Design review of a minibinder for a Bacillaceae flagellar operon protein

The target was a flagellar operon protein from Bacillaceae.

Target sequence: METKIHQYHHPVLPNQQRSQPNVKGNIGFQETLQKVQELQITKHAKERMAQRDINIDENDWNKINTKVSEASKKGVTDSLVLMDQYALIVSNKNKMVVTAMDRTEASSKIFTNINGTILID

Starting minibinder: SSPEEREAREERIEARYMREASRISRRLLAAKRSGAPAGPGEGPVTEASLERIFNRFVARAQRELPRLDASSDLVLTFASNLLQILAQ

Backbone model:
Amino acid sequence: METKIHQYHHPVLPNQQRSQPNVKGNIGFQETLQKVQELQITKHAKERMAQRDINIDENDWNKINTKVSEASKKGVTDSLVLMDQYALIVSNKNKMVVTAMDRTEASSKIFTNINGTILID
Amino acid sequence: SSPEEREAREERIEARYMREASRISRRLLAAKRSGAPAGPGEGPVTEASLERIFNRFVARAQRELPRLDASSDLVLTFASNLLQILAQ
């Protein structure tokens, strides 16, 4: 389980090196707007995935992206995504993976403000 | 102070800014719907007025959160809220 994912986004991205700062200093509005139009993984969720050794492959990310988009068209704003070993909380409204956990942790929690559930086989 | 104490303090500060971002977003949505100005000295809710509001908010937040960057929860959430307001 030591193969770290150096990609900080869903796996449709190639592993690319960047050394440039954000436009106009650290944080640009236009750049950030473009980013939030795609499903993003928040810094918090990335940290939790690393801490819990959660590794989601490109095929599963593609399924998640597709299902989240479908759910959004049906008016879902907050999704619970259940996978064989993992669970994700997704804000469809904001297009962000908010947090991630293994299924054992998920089974001990009560999820509120979820208006859609996505199952990934 | 310890790394754990600094991290806890920064989490409290970020939570405060998250609440402020939410309040600003609700006000802007209401202004968009009513045709009111986006804020003091601003015209209507437009991409340009939202950009100015975003930049001022982020600049202020960065003074208290030096590690704030474009992938921070605060930044992404606020930008998403503004994008949805533009889409109204």

All structures and binding effects described here are model predictions, and experiments might show something different.

Candidate 1. The binder's Glu51 to Asn in helix 2, with Ala79 to Asn and Leu82 to Met in helix 3, lowered computed binding. Neither this candidate nor the start could be placed reliably on the target, so no contacts explained the decline. The start remained the working design.

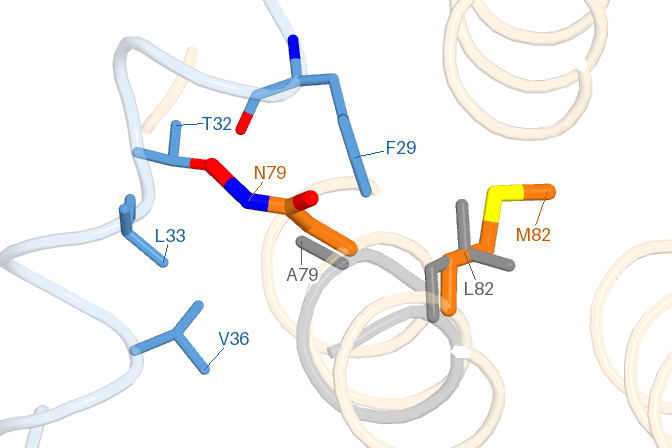
Ala79 to Asn and Leu82 to Met near target Phe29, Thr32, Leu33 and Val36, with old side chains in gray, new ones in orange and target residues in blue. Dashes in these pictures mark polar contacts in a single prediction; a bond that most other predictions lack is treated as absent in the text.

Candidate 2. With Ala70 to Glu, in the loop before the binder's helix 3, computed binding went up sharply. The binder now had a credible placement, with Glu70 grazing the target's Ile27 and Lys35. An acid near that lysine may have been favorable, but such light contact hardly explained so large a gain. This became the working design.

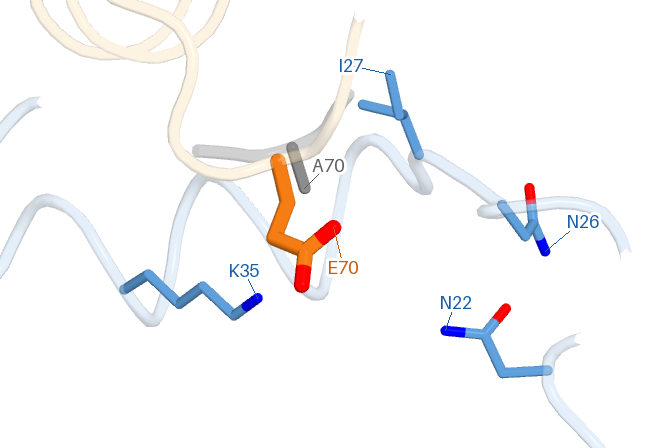
Ala70 to Glu with target Asn22, Asn26, Ile27 and Lys35.

Candidate 3. Ser80 to Gly, in helix 3, sent computed binding far down. The serine had lightly touched the target's Val36, Lys93 and Asn94; with glycine, the binder's placement became uncertain. Glycine offers no side chain and tends to loosen helices, either of which could have mattered. The working design kept Ser80.

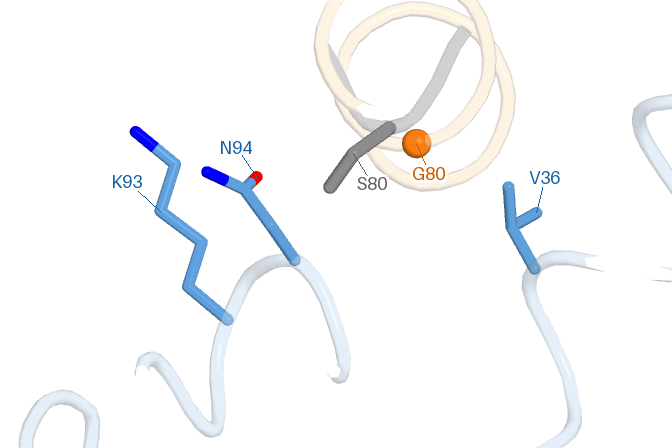
Ser80 to Gly with target Val36, Lys93 and Asn94.

Candidate 4. Computed binding went down with Ser80 to Leu. The leucine pressed against the target's Val36, Asn94 and Lys95, but the binder's Gln84 lost its packing against Lys93 and its hydrogen bond to Asn94. Together with the glycine result, this suggested that position 80 needed a side chain, but one small enough to leave its neighbors in place. Serine stayed.

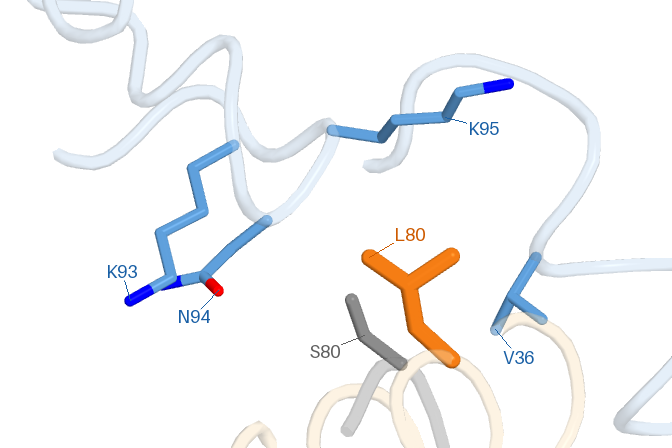
Ser80 to Leu with target Val36, Lys93, Asn94 and Lys95.

Candidate 5. Gln84 to Met, near the end of helix 3, reduced computed binding. Methionine still lay against the target's Lys93 but could not reproduce glutamine's hydrogen bond to Asn94. New hydrogen bonds, from binder Gln62 to the target's Gly25 backbone and from binder Asn81 to Asn94, apparently did not compensate. Gln84 was retained.

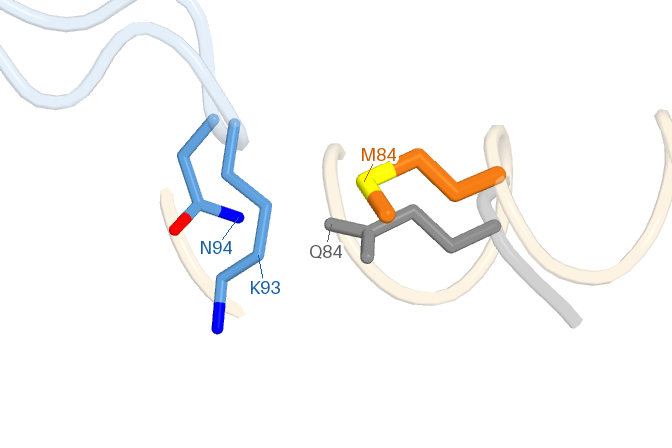
Gln84 to Met with target Lys93 and Asn94.

Candidate 6. Glu51 to Arg, Glu70 to Ile and Leu82 to Val together brought computed binding down steeply, and the candidate was dropped. Glu51 had rested against the target's Phe29, Leu82 had brushed the same ring, and Glu70 had lain near Ile27 and Lys35. No dependable placement remained. Removing the helpful Glu70 was a plausible cause, but it could not be separated from the changes around Phe29.

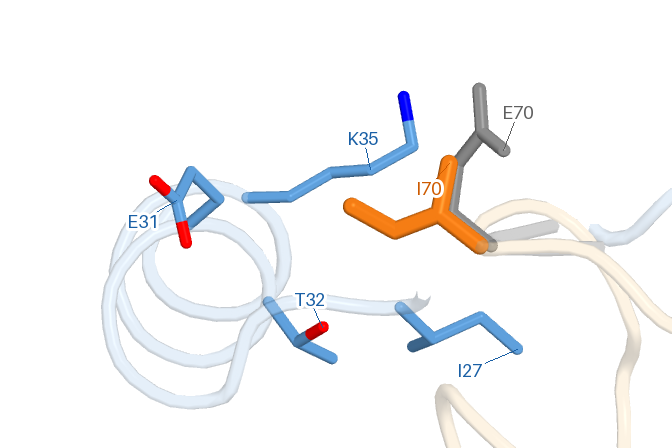
Glu70 to Ile with target Ile27, Glu31, Thr32 and Lys35.

Candidate 7. The combination of Glu7 to Ile in helix 1, Phe54 to Tyr in helix 2 and Val75 to Ala in helix 3 cut computed binding heavily. Phe54 had nestled among the target's Ile27, Phe29 and Thr32, and Val75 had also covered Ile27. Adding a hydroxyl and shrinking the valine may have spoiled this hydrophobic cluster, outweighing any relief from removing Glu7's charge near the target's Glu47. The binder no longer docked convincingly, and the working design stood.

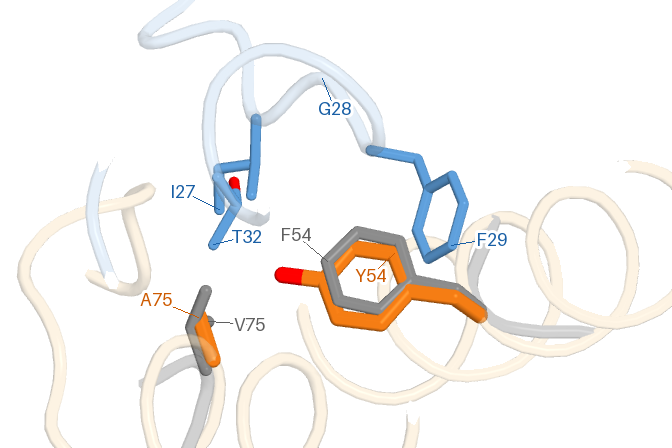
Phe54 to Tyr and Val75 to Ala, laid onto the earlier design's pose, with target Ile27, Gly28, Phe29 and Thr32.

Candidate 8. Computed binding rose with Leu50 to Ala in helix 2 and Asn81 to Asp in helix 3. Alanine, like leucine, only skimmed the target's Phe29. Asp81 kept a light contact with the target's Asn94 and added one with Lys93, whose charge could suit an acid. Binder Gln62 gained a hydrogen bond to the Gly25 backbone, while Gln84 lost its packing on Lys93 and its bond to Asn94. Neither substitution could be credited alone, and both entered the working design.

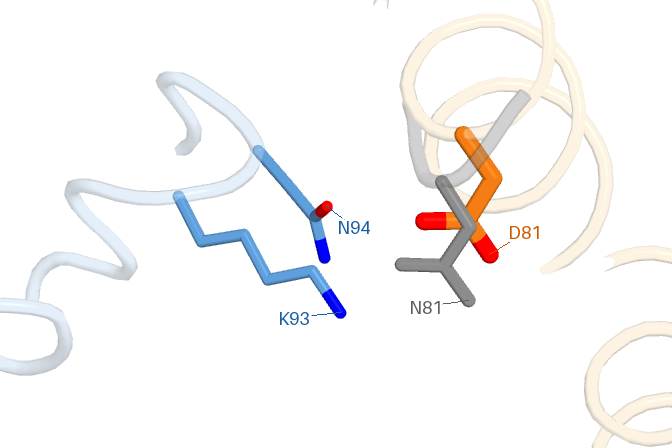
Asn81 to Asp with target Lys93 and Asn94.

Candidate 9. Val75 to Ala, this time alone, drove computed binding far down. The valine had sat against the target's Ile27, and without it the model could not settle on a placement. Alanine was probably too short to cover that isoleucine, a defect that might have sufficed to undo candidate 7. Val75 stayed.

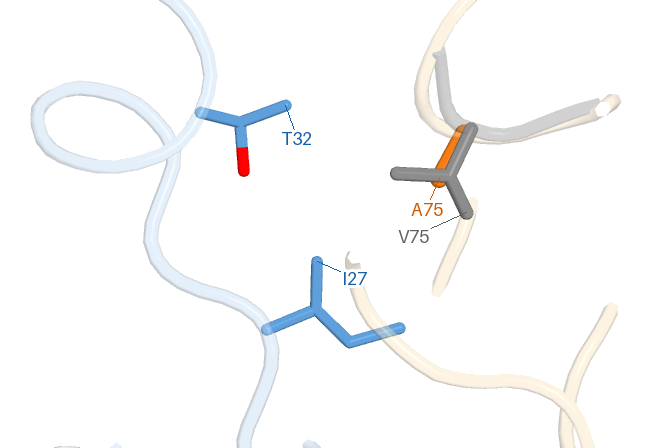
Val75 to Ala, laid onto the earlier design's pose, with target Ile27 and Thr32.

Candidate 10. Val58 to Leu in helix 2, Ser71 to Asp in the loop and Leu83 to Ile in helix 3 left computed binding about level. Leu58 still met the target's Ile27. Asp71 kept the backbone hydrogen bond with Lys43 and added salt bridges to Lys35 and Lys46, while Ile83 held Leu33 and Gln37 but lost Val36. The binder also gave up Ser80's hydrogen bond to Asn94 and Leu82's packing against Phe29, and its Glu7 came close to the target's like-charged Glu47. Gains and losses may have cancelled, and nothing was carried forward.

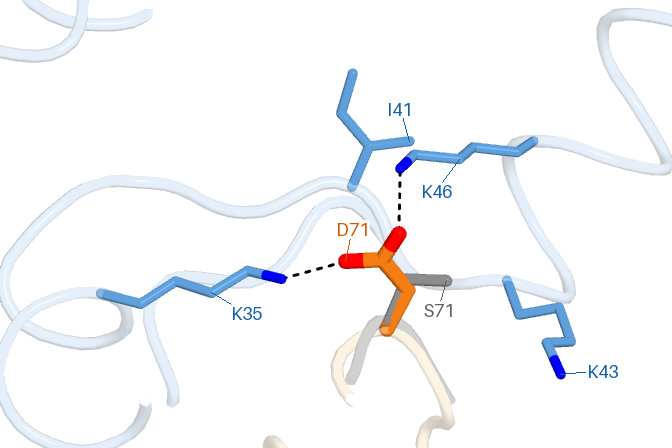
Ser71 to Asp with target Lys35, Ile41, Lys43 and Lys46.

Candidate 11. Computed binding fell a long way with Glu47 to Asp and Phe54 to Leu in helix 2, plus Ser72 to Tyr in the loop. The binder's Glu47 had hydrogen-bonded to the target's Gln30, Phe54 had filled the Ile27, Phe29 and Thr32 patch, and Ser72 had just reached Lys43. A shorter acid, a missing ring or a bulkier loop could each have caused the uncertain docking that followed. All were discarded.

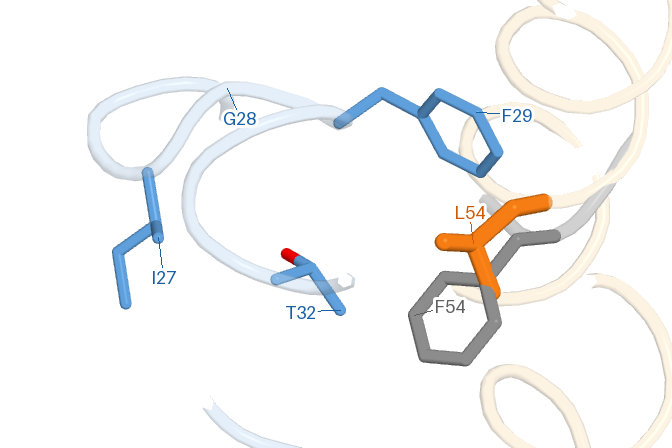
Phe54 to Leu with target Ile27, Gly28, Phe29 and Thr32.

Candidate 12. Ser71 to Leu with Gln84 to Ser took computed binding down sharply and was not kept. Ser71 had shared a backbone hydrogen bond with the target's Lys43, and Gln84 had bonded to the Lys93 backbone; the candidate had no reliable placement. Leucine may have suited the lysine-rich surroundings less well than serine or aspartate, or Ser84 may have been too short to reach its partner.

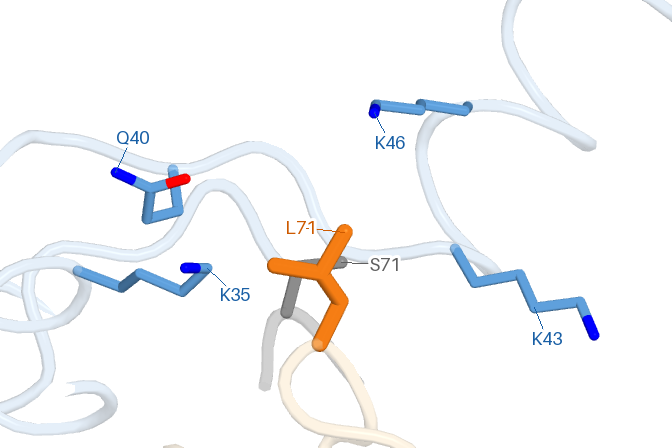
Ser71 to Leu with target Lys35, Gln40, Lys43 and Lys46.

Candidate 13. Thr77 to Val, in helix 3, raised computed binding greatly. Threonine had made only glancing contact with the target's Asn94 and Met96, whereas valine sat firmly against both. Swapping a hydroxyl for a methyl preserved the shape and probably suited the nonpolar methionine better. Binder Leu76 gained packing against Lys35, and Asp73 gained a hydrogen bond to the Lys43 backbone, while the loop's Arg67, Asp69 and Ser71 lost their polar links to Lys43. Val77 joined the working design.

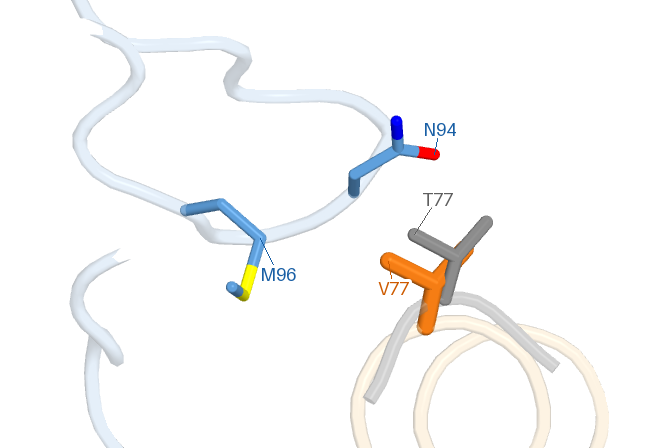
Thr77 to Val with target Asn94 and Met96.

Candidate 14. A large drop in computed binding followed Glu11 to Gln, in helix 1. The glutamate had only brushed the target's Lys43, and glutamine made no lasting target contact; binder Val77 also lost its packing against Asn94. Weaker attraction to the lysine may have contributed, but the contacts did not account for the size of the loss. Glu11 was kept.

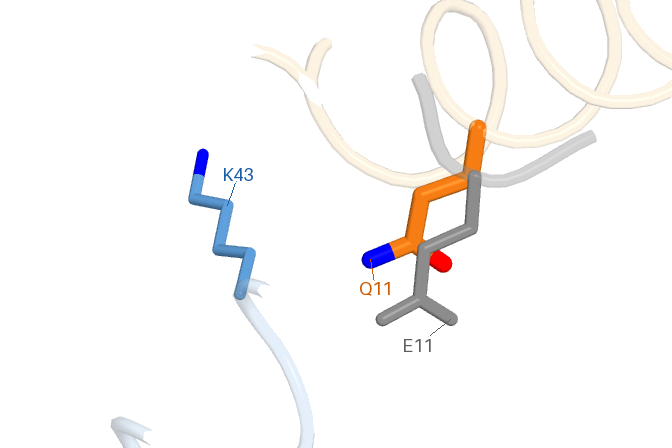
Glu11 to Gln with target Lys43.

Candidate 15. Thr46 to Asn in the loop before helix 2, Gln62 to Asn in helix 2 and Asp81 back to Asn together moved computed binding up. Position 46 had no consistent target contact either way. Asn62 settled against the target's Lys24, where glutamine had only skimmed Lys24, Gly25 and Ile27, and binder Phe54 gained packing against Thr32. Asn81 traded a salt bridge with Lys93 for light contacts with Lys93 and Asn94, so that bridge appeared dispensable. The whole set entered the working design, with the credit unresolved.

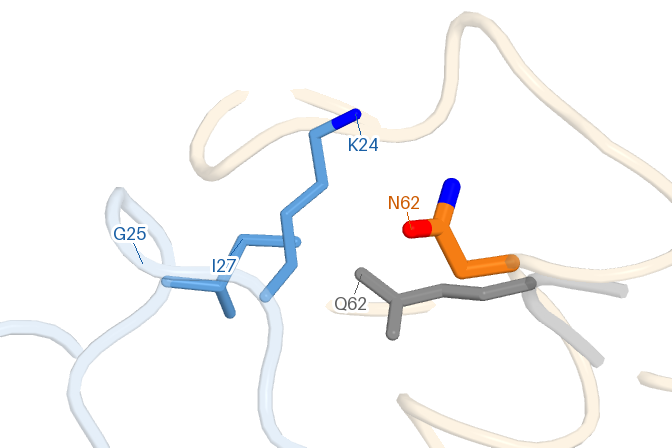
Gln62 to Asn with target Lys24, Gly25 and Ile27.

Candidate 16. Computed binding was essentially unchanged by Leu76 to Asn, in helix 3. Leucine had leaned on the target's Lys35, Val36, Gln40 and Met96. Asparagine kept the contacts with Val36, Gln40 and Met96 and hydrogen-bonded to Lys35, as did the backbone of binder Glu70. This partly polar site seemed to accept hydrogen bonding in exchange for hydrophobic contact. The working design retained leucine.

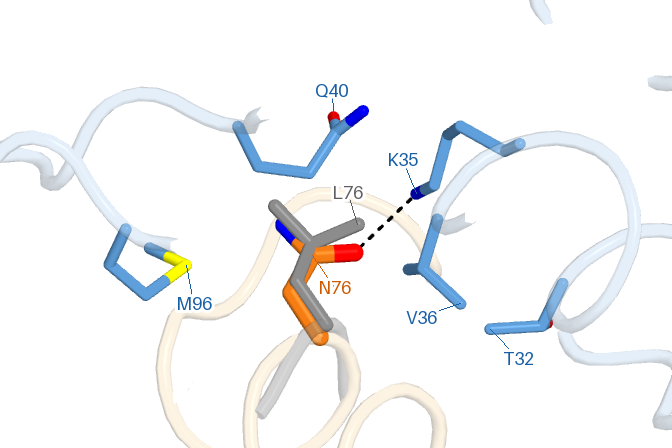
Leu76 to Asn with target Thr32, Lys35, Val36, Gln40 and Met96.

Candidate 17. Asp73 to Pro and Leu83 to Lys, both in helix 3, pushed computed binding far down. Asp73 had lain against the target's Thr42 and bonded to the Lys43 backbone, while Leu83 had covered Leu33, Val36 and Gln37. Proline could not supply that bond, and lysine brought charge to a largely nonpolar patch. Either might explain why the placement became unreliable, and neither was adopted.

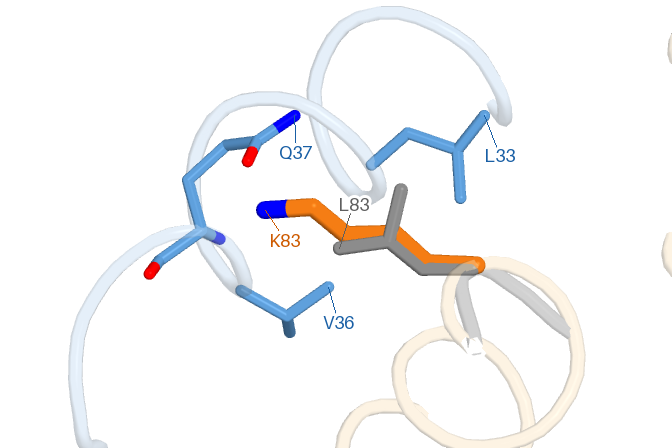
Leu83 to Lys, laid onto the earlier design's pose, with target Leu33, Val36 and Gln37.

Candidate 18. With Asp73 to Leu alone, computed binding went down steeply. The binder shifted on the target, and leucine made only faint contact with Thr42 and Met96, without the hydrogen bond to the Lys43 backbone. The loop's Arg67, Asp69 and Ser71 regained their links to Lys43, but Leu76 lost its packing against Lys35, Val77 its packing against Asn94, and Ser80 its bond to the Asn94 backbone. Asp73 therefore seemed to anchor helix 3 in a way a nonpolar residue could not, and it stayed.

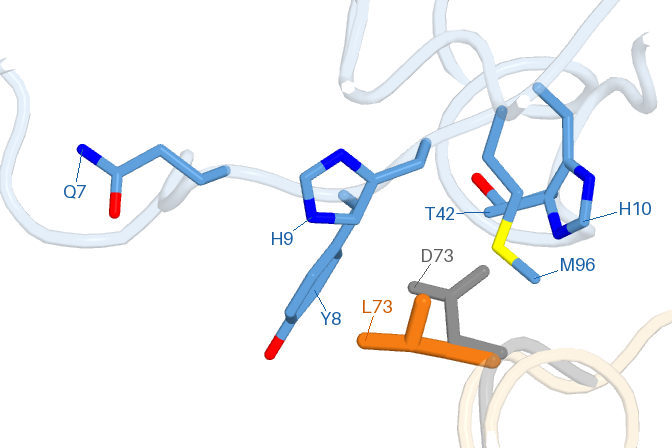
Asp73 to Leu, with the old binder laid onto the new pose, alongside target Gln7, Tyr8, His9, His10, Thr42 and Met96.

The best design overall was candidate 15, which differed from the start by Thr46 to Asn, Leu50 to Ala, Gln62 to Asn, Ala70 to Glu and Thr77 to Val. Its computed binding was far above the start's, and its interface was predicted with confidence.

Final sequence: SSPEEREAREERIEARYMREASRISRRLLAAKRSGAPAGPGEGPVNEASAERIFNRFVARANRELPRLDESSDLVLVFASNLLQILAQ

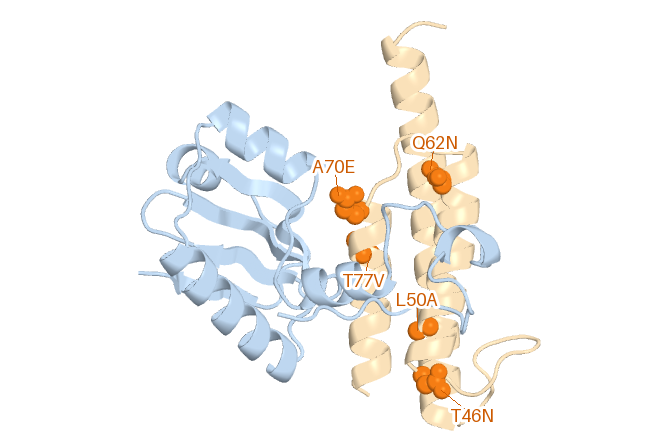
The final complex, with the target in pale blue, the binder in pale orange and side chains that differ from the start as orange spheres.

The predictions favored a hydrophobic core supplied by binder helices 2 and 3. Phe54, Val58, Leu68 and Val75 enclosed the target's Ile27, with Phe54 also reaching Phe29 and Thr32. Ala79 and Leu83 lay along the target helix around Val36, and Val77 met Asn94 and Met96. Valine was strongly preferred to alanine at 75 and to threonine at 77. The case for keeping Phe54 and a nonpolar residue at 83 rested only on combined substitutions, and position 76 accepted either leucine or asparagine.

Around that core, the predictions favored polar side chains that reached the target's backbone: Asp73 to Lys43, a small Ser80 to Asn94, and Gln84 to Lys93. Binder Glu47, Glu51 and Asn62 completed the rim at the target's Gln30, Phe29 and Lys24, and glutamates at binder positions 11 and 70 mattered more than their light contacts suggested. Extra salt bridges did not dependably raise computed binding. The changes the predictions argued against most clearly were shrinking Val75, neutralizing Glu11, putting glycine or a bulky residue at 80, and replacing Asp73 or Gln84 with a nonpolar side chain.